Client: The target is a DUF1203 domain-containing protein from Paremcibacter congregatus. How does a small binder hold a site that combines exposed backbone, greasy side chains and acidic ones?

Target: MRRQQMSFIFNALDDREFSHLYGLSDAELAAQGVVTRIADSPSFPCRVTLEGARIGERVLLLNHTHLDVNSPYRASYAIYVRDGAKTRRLAPGELPDYLQNAQIALRAFDRKALLVAYQLTPGSDAHDYLDEMLAQPEVAHVDVHFAGPGCYFGRVTRCP

Starting minibinder: VRAQLEAVARREGARLRPWIIFIQRDGDRDRPIPRATVEARDPERARRALADVPDVEVEVRPR

Here is the predicted structure of the unmutated complex.
């Protein structure tokens, strides 16, 4: 019998994965395959802060392997990281406001990183989908992607 | 299938919870299984109304 509704944590990427890139020149970044942009709209969602970059802010465009495991689902994609970003910590059950008006893909994986459930949803409905997916014991995590461009945004896990 | 679930839920005054595609691994095959949960004031009436919706596993819960 279920004791109570399970809760989850929406995980940003750890800034320590990118801090060696912060403050480097455009040329130094290019040598590592990193492209720089100056944000001219909110459409530069940072995977470390879980927010769109501010207008005029420098952002890094880089390839990130979000599912780096021995699985057919091993995957990487281009992501934005705001220069100098610090990891956003969200409360249990909290979702980033950035998703509220996005169309997203939810991809649930087991402990062997095999796909076990999926759905497309407006971000405004995501909480209920995540609750149902994470209620299944075989689901180890749910990855959130933007539905159109396909890029990784964040990872959802059950609260310990 | 979703449109059918939504139509029945609306007619019964019931709430359709997220419709999710689960992958069931059955021997050497993967089978996508749509599952939905419906919350209804009269669960038995809702179950009868939903019995005709094909190709989806439906769980009915009291509201």
């Amino acid at each position: 019998m279920r004791r109570q509704q399970m809760s989850f944590i929406f995980n940003a990427l750890d800034d320590r994965e990118f801090s060696h890139l912060y403050g480097l020149s455009d040329a130094e970044l290019a040598a590592q395959g990193v492209v720089t942009r100056i944000a001219d709209s909110p459409s530069f969602p940072c995977r470390v802060t879980l927010e769109g970059a501010r207008i005029g802010e420098r952002v890094l465009l880089l390839n990130h392997t979000h599912l780096d495991v021995n699985s057919p689902y091993r995957a990487s994609y281009a992501i934005y990281v705001r220069d100098g970003a610090k990891t956003r910590r969200l409360a249990p059950g909290e979702l980033p406001d950035y998703l509220q008006n996005a169309q997203i893909a939810l991809r649930a994986f087991d402990r062997k990183a095999l796909l076990v459930a999926y759905q497309l949803t407006p971000g405004s409905d995501a909480h209920d989908y995540l609750d149902e997916m994470l209620a299944q014991p075989e689901v180890a995590h749910v990855d959130v992607h933007f539905a159109g461009p396909g890029c990784y945004f964040g990872r959802v896990t059950r609260c310990p | 299938v979703r449109a059918q679930l939504e139509a029945v839920a609306r007619r019964e005054g019931a709430r359709l919870r997220p419709w999710i595609i689960f992958i069931q691994r059955d021997g050497d095959r993967d089978r996508p299984i749509p599952r939905a949960t419906v919350e209804a004031r009269d669960p038995e009436r809702a179950r009868r109304a939903l019995a005709d919706v094909p190709d989806v596993e439906v769980e009915v819960r009291p509201r």

Consultant: The starting binder pairs its first strand with the target's strand at Val116 and Tyr118. It also packs against a target helix bearing Tyr129 and Met133, while its arginines meet that helix's Asp128 and Glu132. Nothing here is measured in a lab: structures and outcomes alike are computer predictions.

Client: Each trial edits the incumbent, the best binder so far. What does Arg15Tyr do?

Consultant: It is predicted to be neutral, so the incumbent stays. Tyrosine gives up this first-strand position's salt bridge to the target's Asp128 and finds no steady contact. Bridges from the binder's Arg17 and Arg61 also go, suggesting that these charge pairs contribute little at this stage.

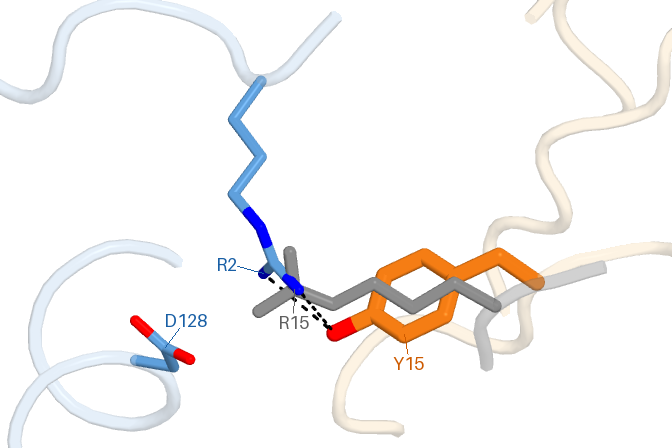
Arg15Tyr near the target's Arg2 and Asp128, with the old side chain gray, the new one orange and target residues blue. The close-ups each come from a single predicted structure, whose polar contacts are dashed; only those that persist from model to model count as bonds in the text.

Client: And Ile20Val with Ile23Met?

Consultant: Predicted affinity decreases. In the incumbent, Ile20 packs against the target's Tyr129, Glu132 and Met133, and Ile23 against its Leu115, Val116 and Tyr118. The variant cannot be placed reliably, so neither edit can be singled out.

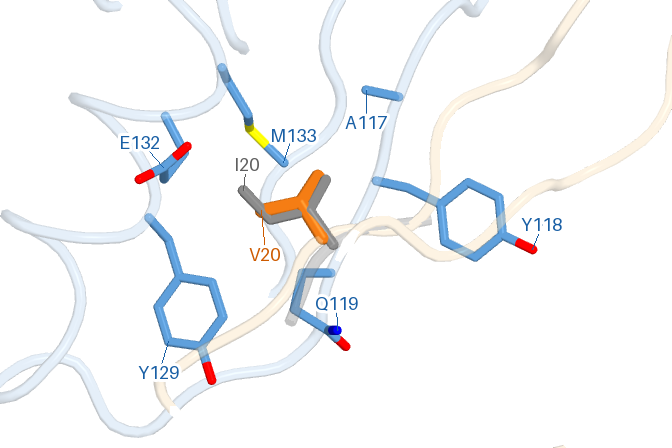
Ile20Val with the target's Tyr129, Glu132 and Met133.

Client: What about Trp19Tyr with Phe22Trp?

Consultant: The pair is predicted to boost binding and becomes the incumbent. Tyr19 keeps the hydrogen bond to the target's Gln119. Trp22 retains phenylalanine's contacts with the target's Ala117 and Gln136 and also reaches Met133 and Val139. The larger ring plausibly covers more nonpolar surface, though its effect is not isolated. The gain comes despite the loss of the starting salt bridges.

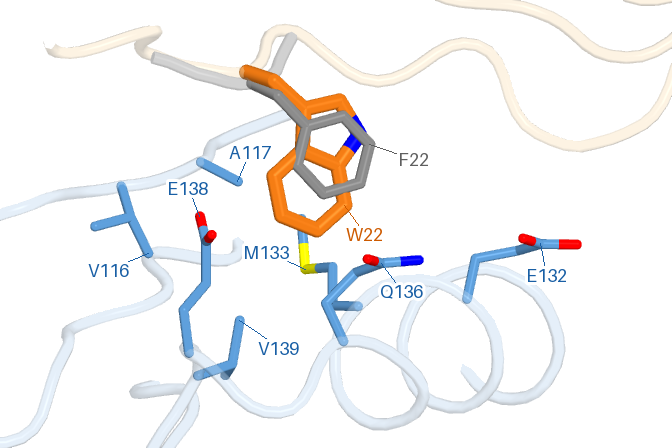
Phe22Trp with the target's Ala117, Met133, Gln136 and Val139.

Client: How do Ile23Leu and Arg25Phe fare?

Consultant: They score far below the incumbent. Leu23 keeps its backbone pairing but loses the target's Tyr118. Phe25 cannot replace arginine's hydrogen bond to the backbone of the target's Leu115 and makes no lasting contact. Either loss could loosen this end of the strand.

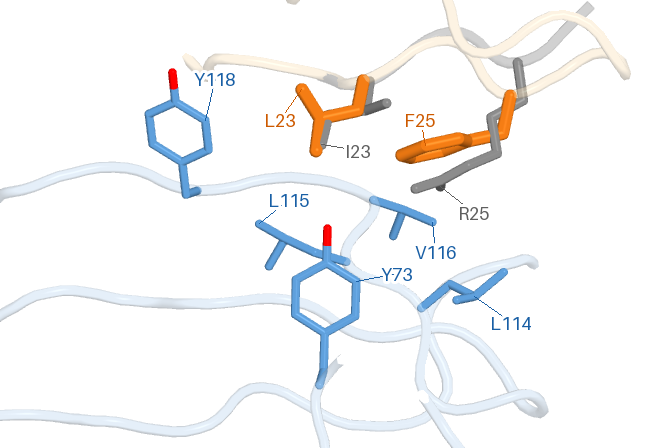
Ile23Leu and Arg25Phe near the target's Leu115, Val116 and Tyr118.

Client: What happens with Ala9Ile, in the binder's first helix?

Consultant: It is predicted to be deleterious. Neither residue touches the target steadily. Elsewhere, salt bridges rearrange and the binder's Glu59 approaches the target's like-charged Glu132, but the contacts offer no clear explanation.

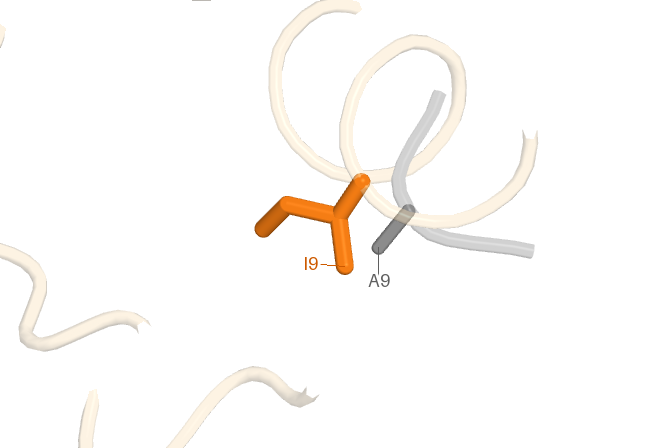
Ala9Ile, with no target residue close enough to draw.

Client: And Pro18Met with Ile23Phe?

Consultant: Predicted affinity is about unchanged, and neither is kept. Met18 touches the target's Asp128, Tyr129 and Glu132, as proline does, and Phe23 preserves isoleucine's contacts. The binder's Arg25 loses its hydrogen bond while Tyr19 gains one to the target's Tyr129. Both replacements seem tolerated, unless their effects cancel.

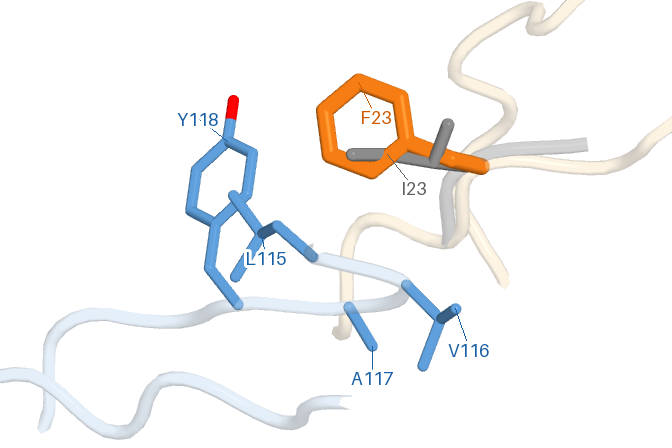
Ile23Phe with the target's Leu115, Val116 and Tyr118.

Client: What does Pro18Ser do alone?

Consultant: Predicted affinity increases, and Ser18 joins the incumbent. Serine packs only against the target's Tyr129, but the binder's Arg15 and Arg17 regain salt bridges to Asp128. Replacing proline's rigid ring with a small side chain may let the strand settle against the acidic helix.

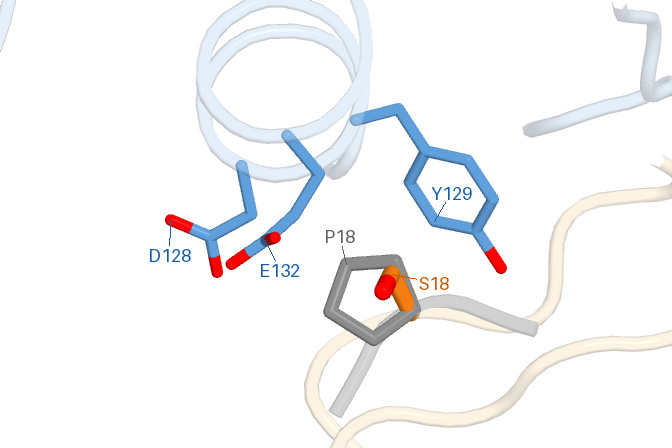
Pro18Ser with the target's Asp128, Tyr129 and Glu132.

Client: What about Ile23Leu with Arg61Tyr?

Consultant: This scores below the incumbent. Leu23 keeps isoleucine's contacts this time. On the binder's third strand, Tyr61 loses the salt bridge to the target's Glu132 and lies against the target's Arg2 instead of its Arg3. The lost charge pair may matter, as may leucine's different shape.

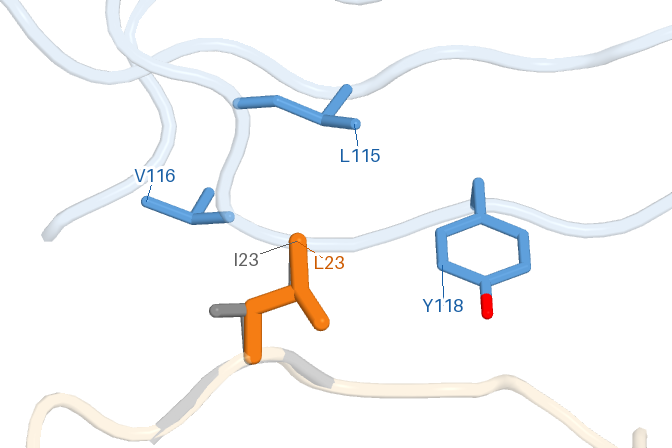
Ile23Leu with the target's Leu115, Val116 and Tyr118.

Client: And Arg17Met with Ile20Ala?

Consultant: They are predicted to diminish binding sharply, and no dependable binding arrangement emerges. The incumbent's Arg17 bridges to the target's Asp128, Asp131 and Glu132, which uncharged methionine cannot do. Alanine also removes most of the side chain resting on the target's Tyr129 and Met133. Either could be responsible.

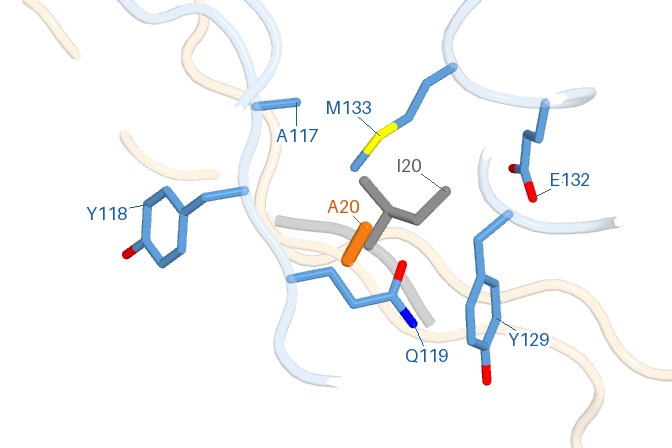
Ile20Ala with the target's Tyr129, Glu132 and Met133.

Client: How about Ile21Gly with Asp52Glu?

Consultant: Predicted affinity decreases greatly. Gly21 keeps the backbone hydrogen bond to the target's Tyr118 but has no side chain to pack against it, and the binder's bridges to Asp128 vanish. Position 52, in a binder loop, has no steady target contact either way. Glycine, a poor strand former, is the likelier cause, though untested alone.

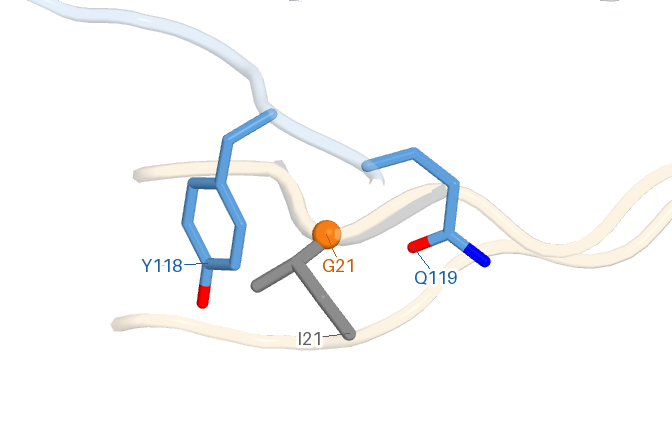
Ile21Gly with the target's Tyr118 and Gln119.

Client: What of Ser18Glu with Ile20Tyr?

Consultant: The pair scores far below the incumbent, and its position on the target is uncertain. Both original residues rest on the target's Tyr129. Glutamate would bring negative charge to an acidic helix, and tyrosine might crowd the space isoleucine occupies, but both explanations are inferences.

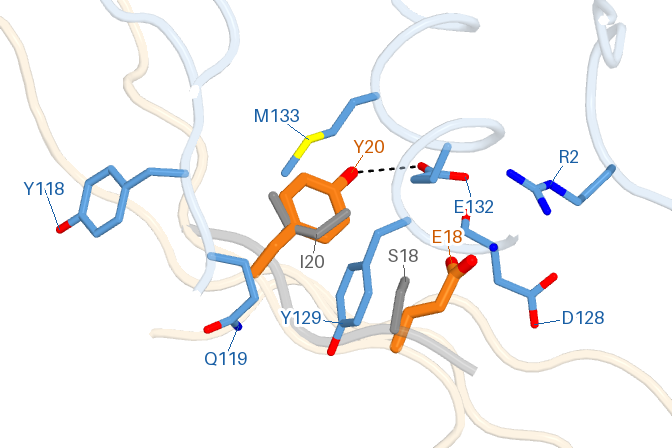
Ile20Tyr and Ser18Glu near the target's Asp128, Tyr129, Glu132 and Met133.

Client: And Ile20Leu with Arg61Asn?

Consultant: They are predicted to be strongly deleterious. Leu20 touches the target's Gln119 and Glu132 in addition to Tyr129 and Met133, while Asn61 loses steady contact. The binder's Arg17 and position 61 both give up their bridges to Glu132. Touching more residues need not mean fitting better.

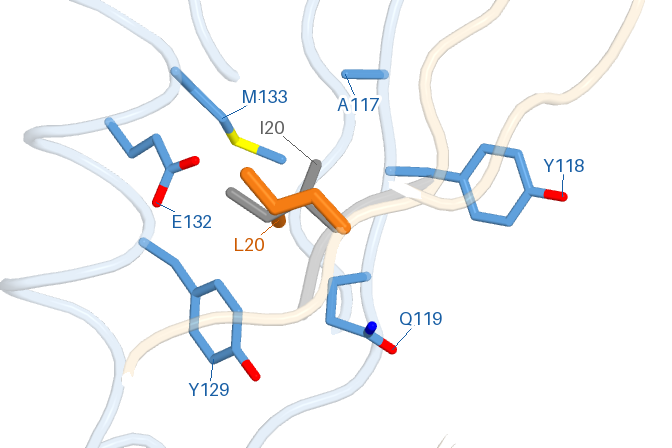
Ile20Leu with the target's Gln119, Tyr129, Glu132 and Met133.

Client: What about Ile20Met with Arg61Gln?

Consultant: Predicted affinity again decreases steeply. Met20 reaches the same residues as leucine, and Gln61 loses the target. New hydrogen bonds to the target's Glu132 accompany lost bridges to Asp128 and Asp131. Isoleucine's branching near the backbone may suit this strand position, but both this trial and the previous one also remove Arg61.

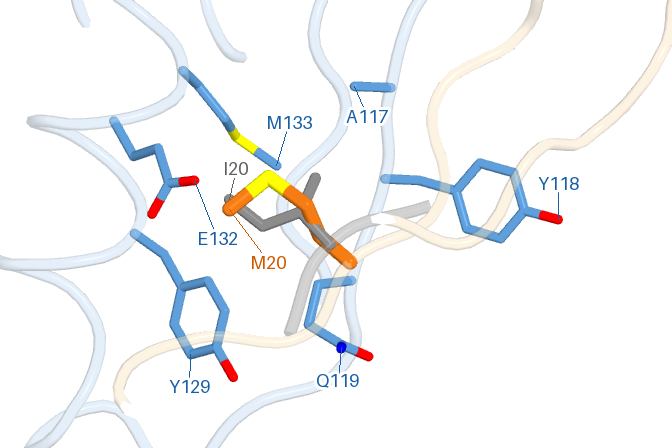
Ile20Met with the target's Gln119, Tyr129, Glu132 and Met133.

Client: What happens with Ala9Ile and Ser18Ala together?

Consultant: They are predicted to be beneficial, and both enter the incumbent. Ala18 keeps serine's contact with the target's Tyr129 and adds Glu132, which the binder's Thr37 now touches too. Ile9 still makes no steady contact. Since Ala9Ile alone scores below an earlier incumbent, a snug methyl at 18 is the more plausible contributor, but the background differs and credit remains shared.

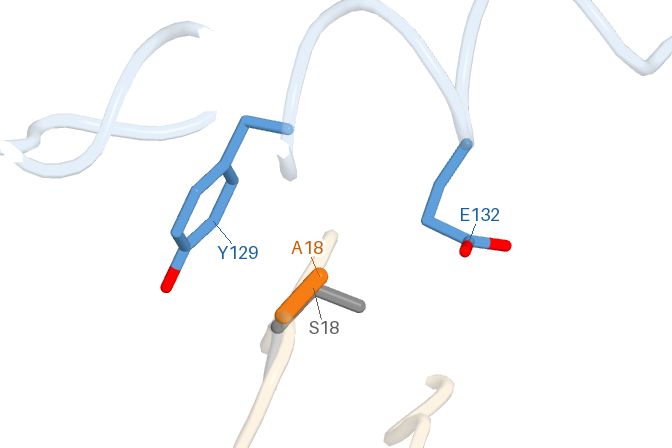
Ser18Ala with the target's Tyr129 and Glu132.

Client: And Ala18Phe with Ile21Trp?

Consultant: These are predicted to diminish binding markedly. Phe18 adds contact with the target's Asp128, but the binder's Arg15 and Arg17 lose salt bridges. Trp21 still packs against the target's Tyr118 yet loses the backbone hydrogen bond to it. The bulky rings may push the strand out of place.

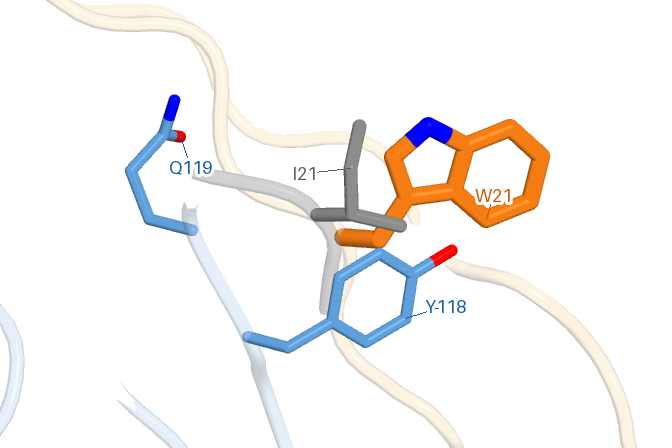
Ile21Trp with the target's Tyr118 and Gln119.

Client: How do Arg2Glu and Arg17His fare?

Consultant: They score far below the incumbent. The binder's Arg2, in its first helix, only grazes the target's Gln119 and Tyr129, and glutamate loses even that. His17, shorter and mostly uncharged, merely brushes Asp128 and Tyr129, giving up all of arginine's salt bridges. The binder's Arg15 loses its bridge too. Less positive charge facing the acidic helix is a likely explanation, though both edits reduce it.

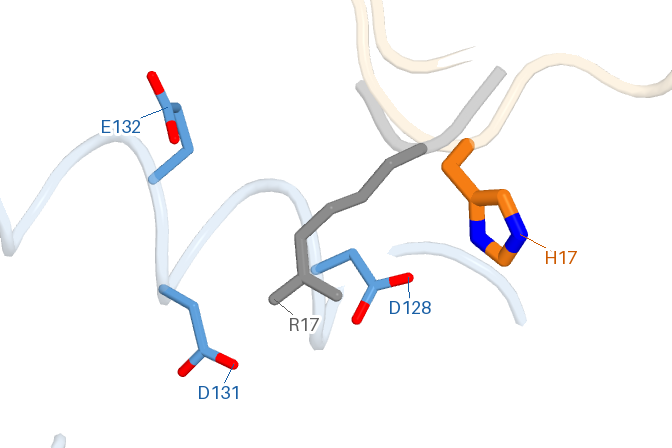
Arg17His with the target's Asp128, Asp131 and Glu132.

Client: Which design is best overall, and what does this target want?

Consultant: The best carries Ala9Ile, Pro18Ala, Trp19Tyr and Phe22Trp. It scores far above the start, with a confidently predicted interface.

Final design: VRAQLEAVIRREGARLRAYIIWIQRDGDRDRPIPRATVEARDPERARRALADVPDVEVEVRPR

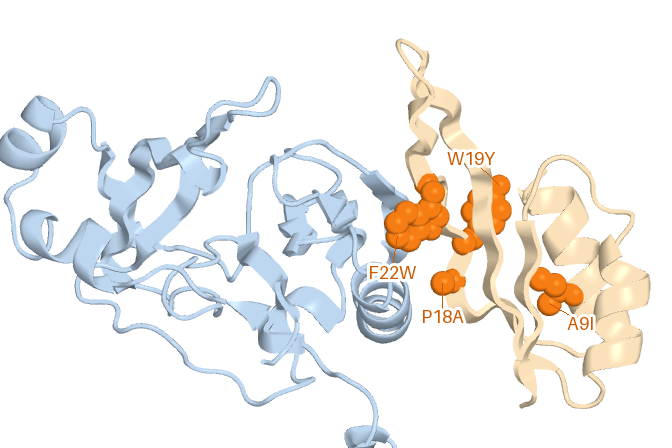
The whole final complex, with the target pale blue, the binder pale orange and side chains that differ from the start as orange spheres.

Consultant: The predictions favor a binder strand whose Ile21 and Ile23 pair with the backbone of the target's Tyr118 and Val116, flanked by hydrogen bonds from the binder's Tyr19 and Arg25. They favor isoleucine at 20 against the target's Tyr129 and Met133, a large aromatic at 22 reaching Met133 and Val139, and a small residue at 18. Arginines at 17 and 61 complement the acidic helix, while Arg15 appears dispensable in the starting design.

They disfavor replacing Ile20, putting glycine or tryptophan at 21, putting glutamate or phenylalanine at 18, and removing Arg17, Arg25 or Arg61. Those warnings all come from paired edits, so each individual preference remains an inference.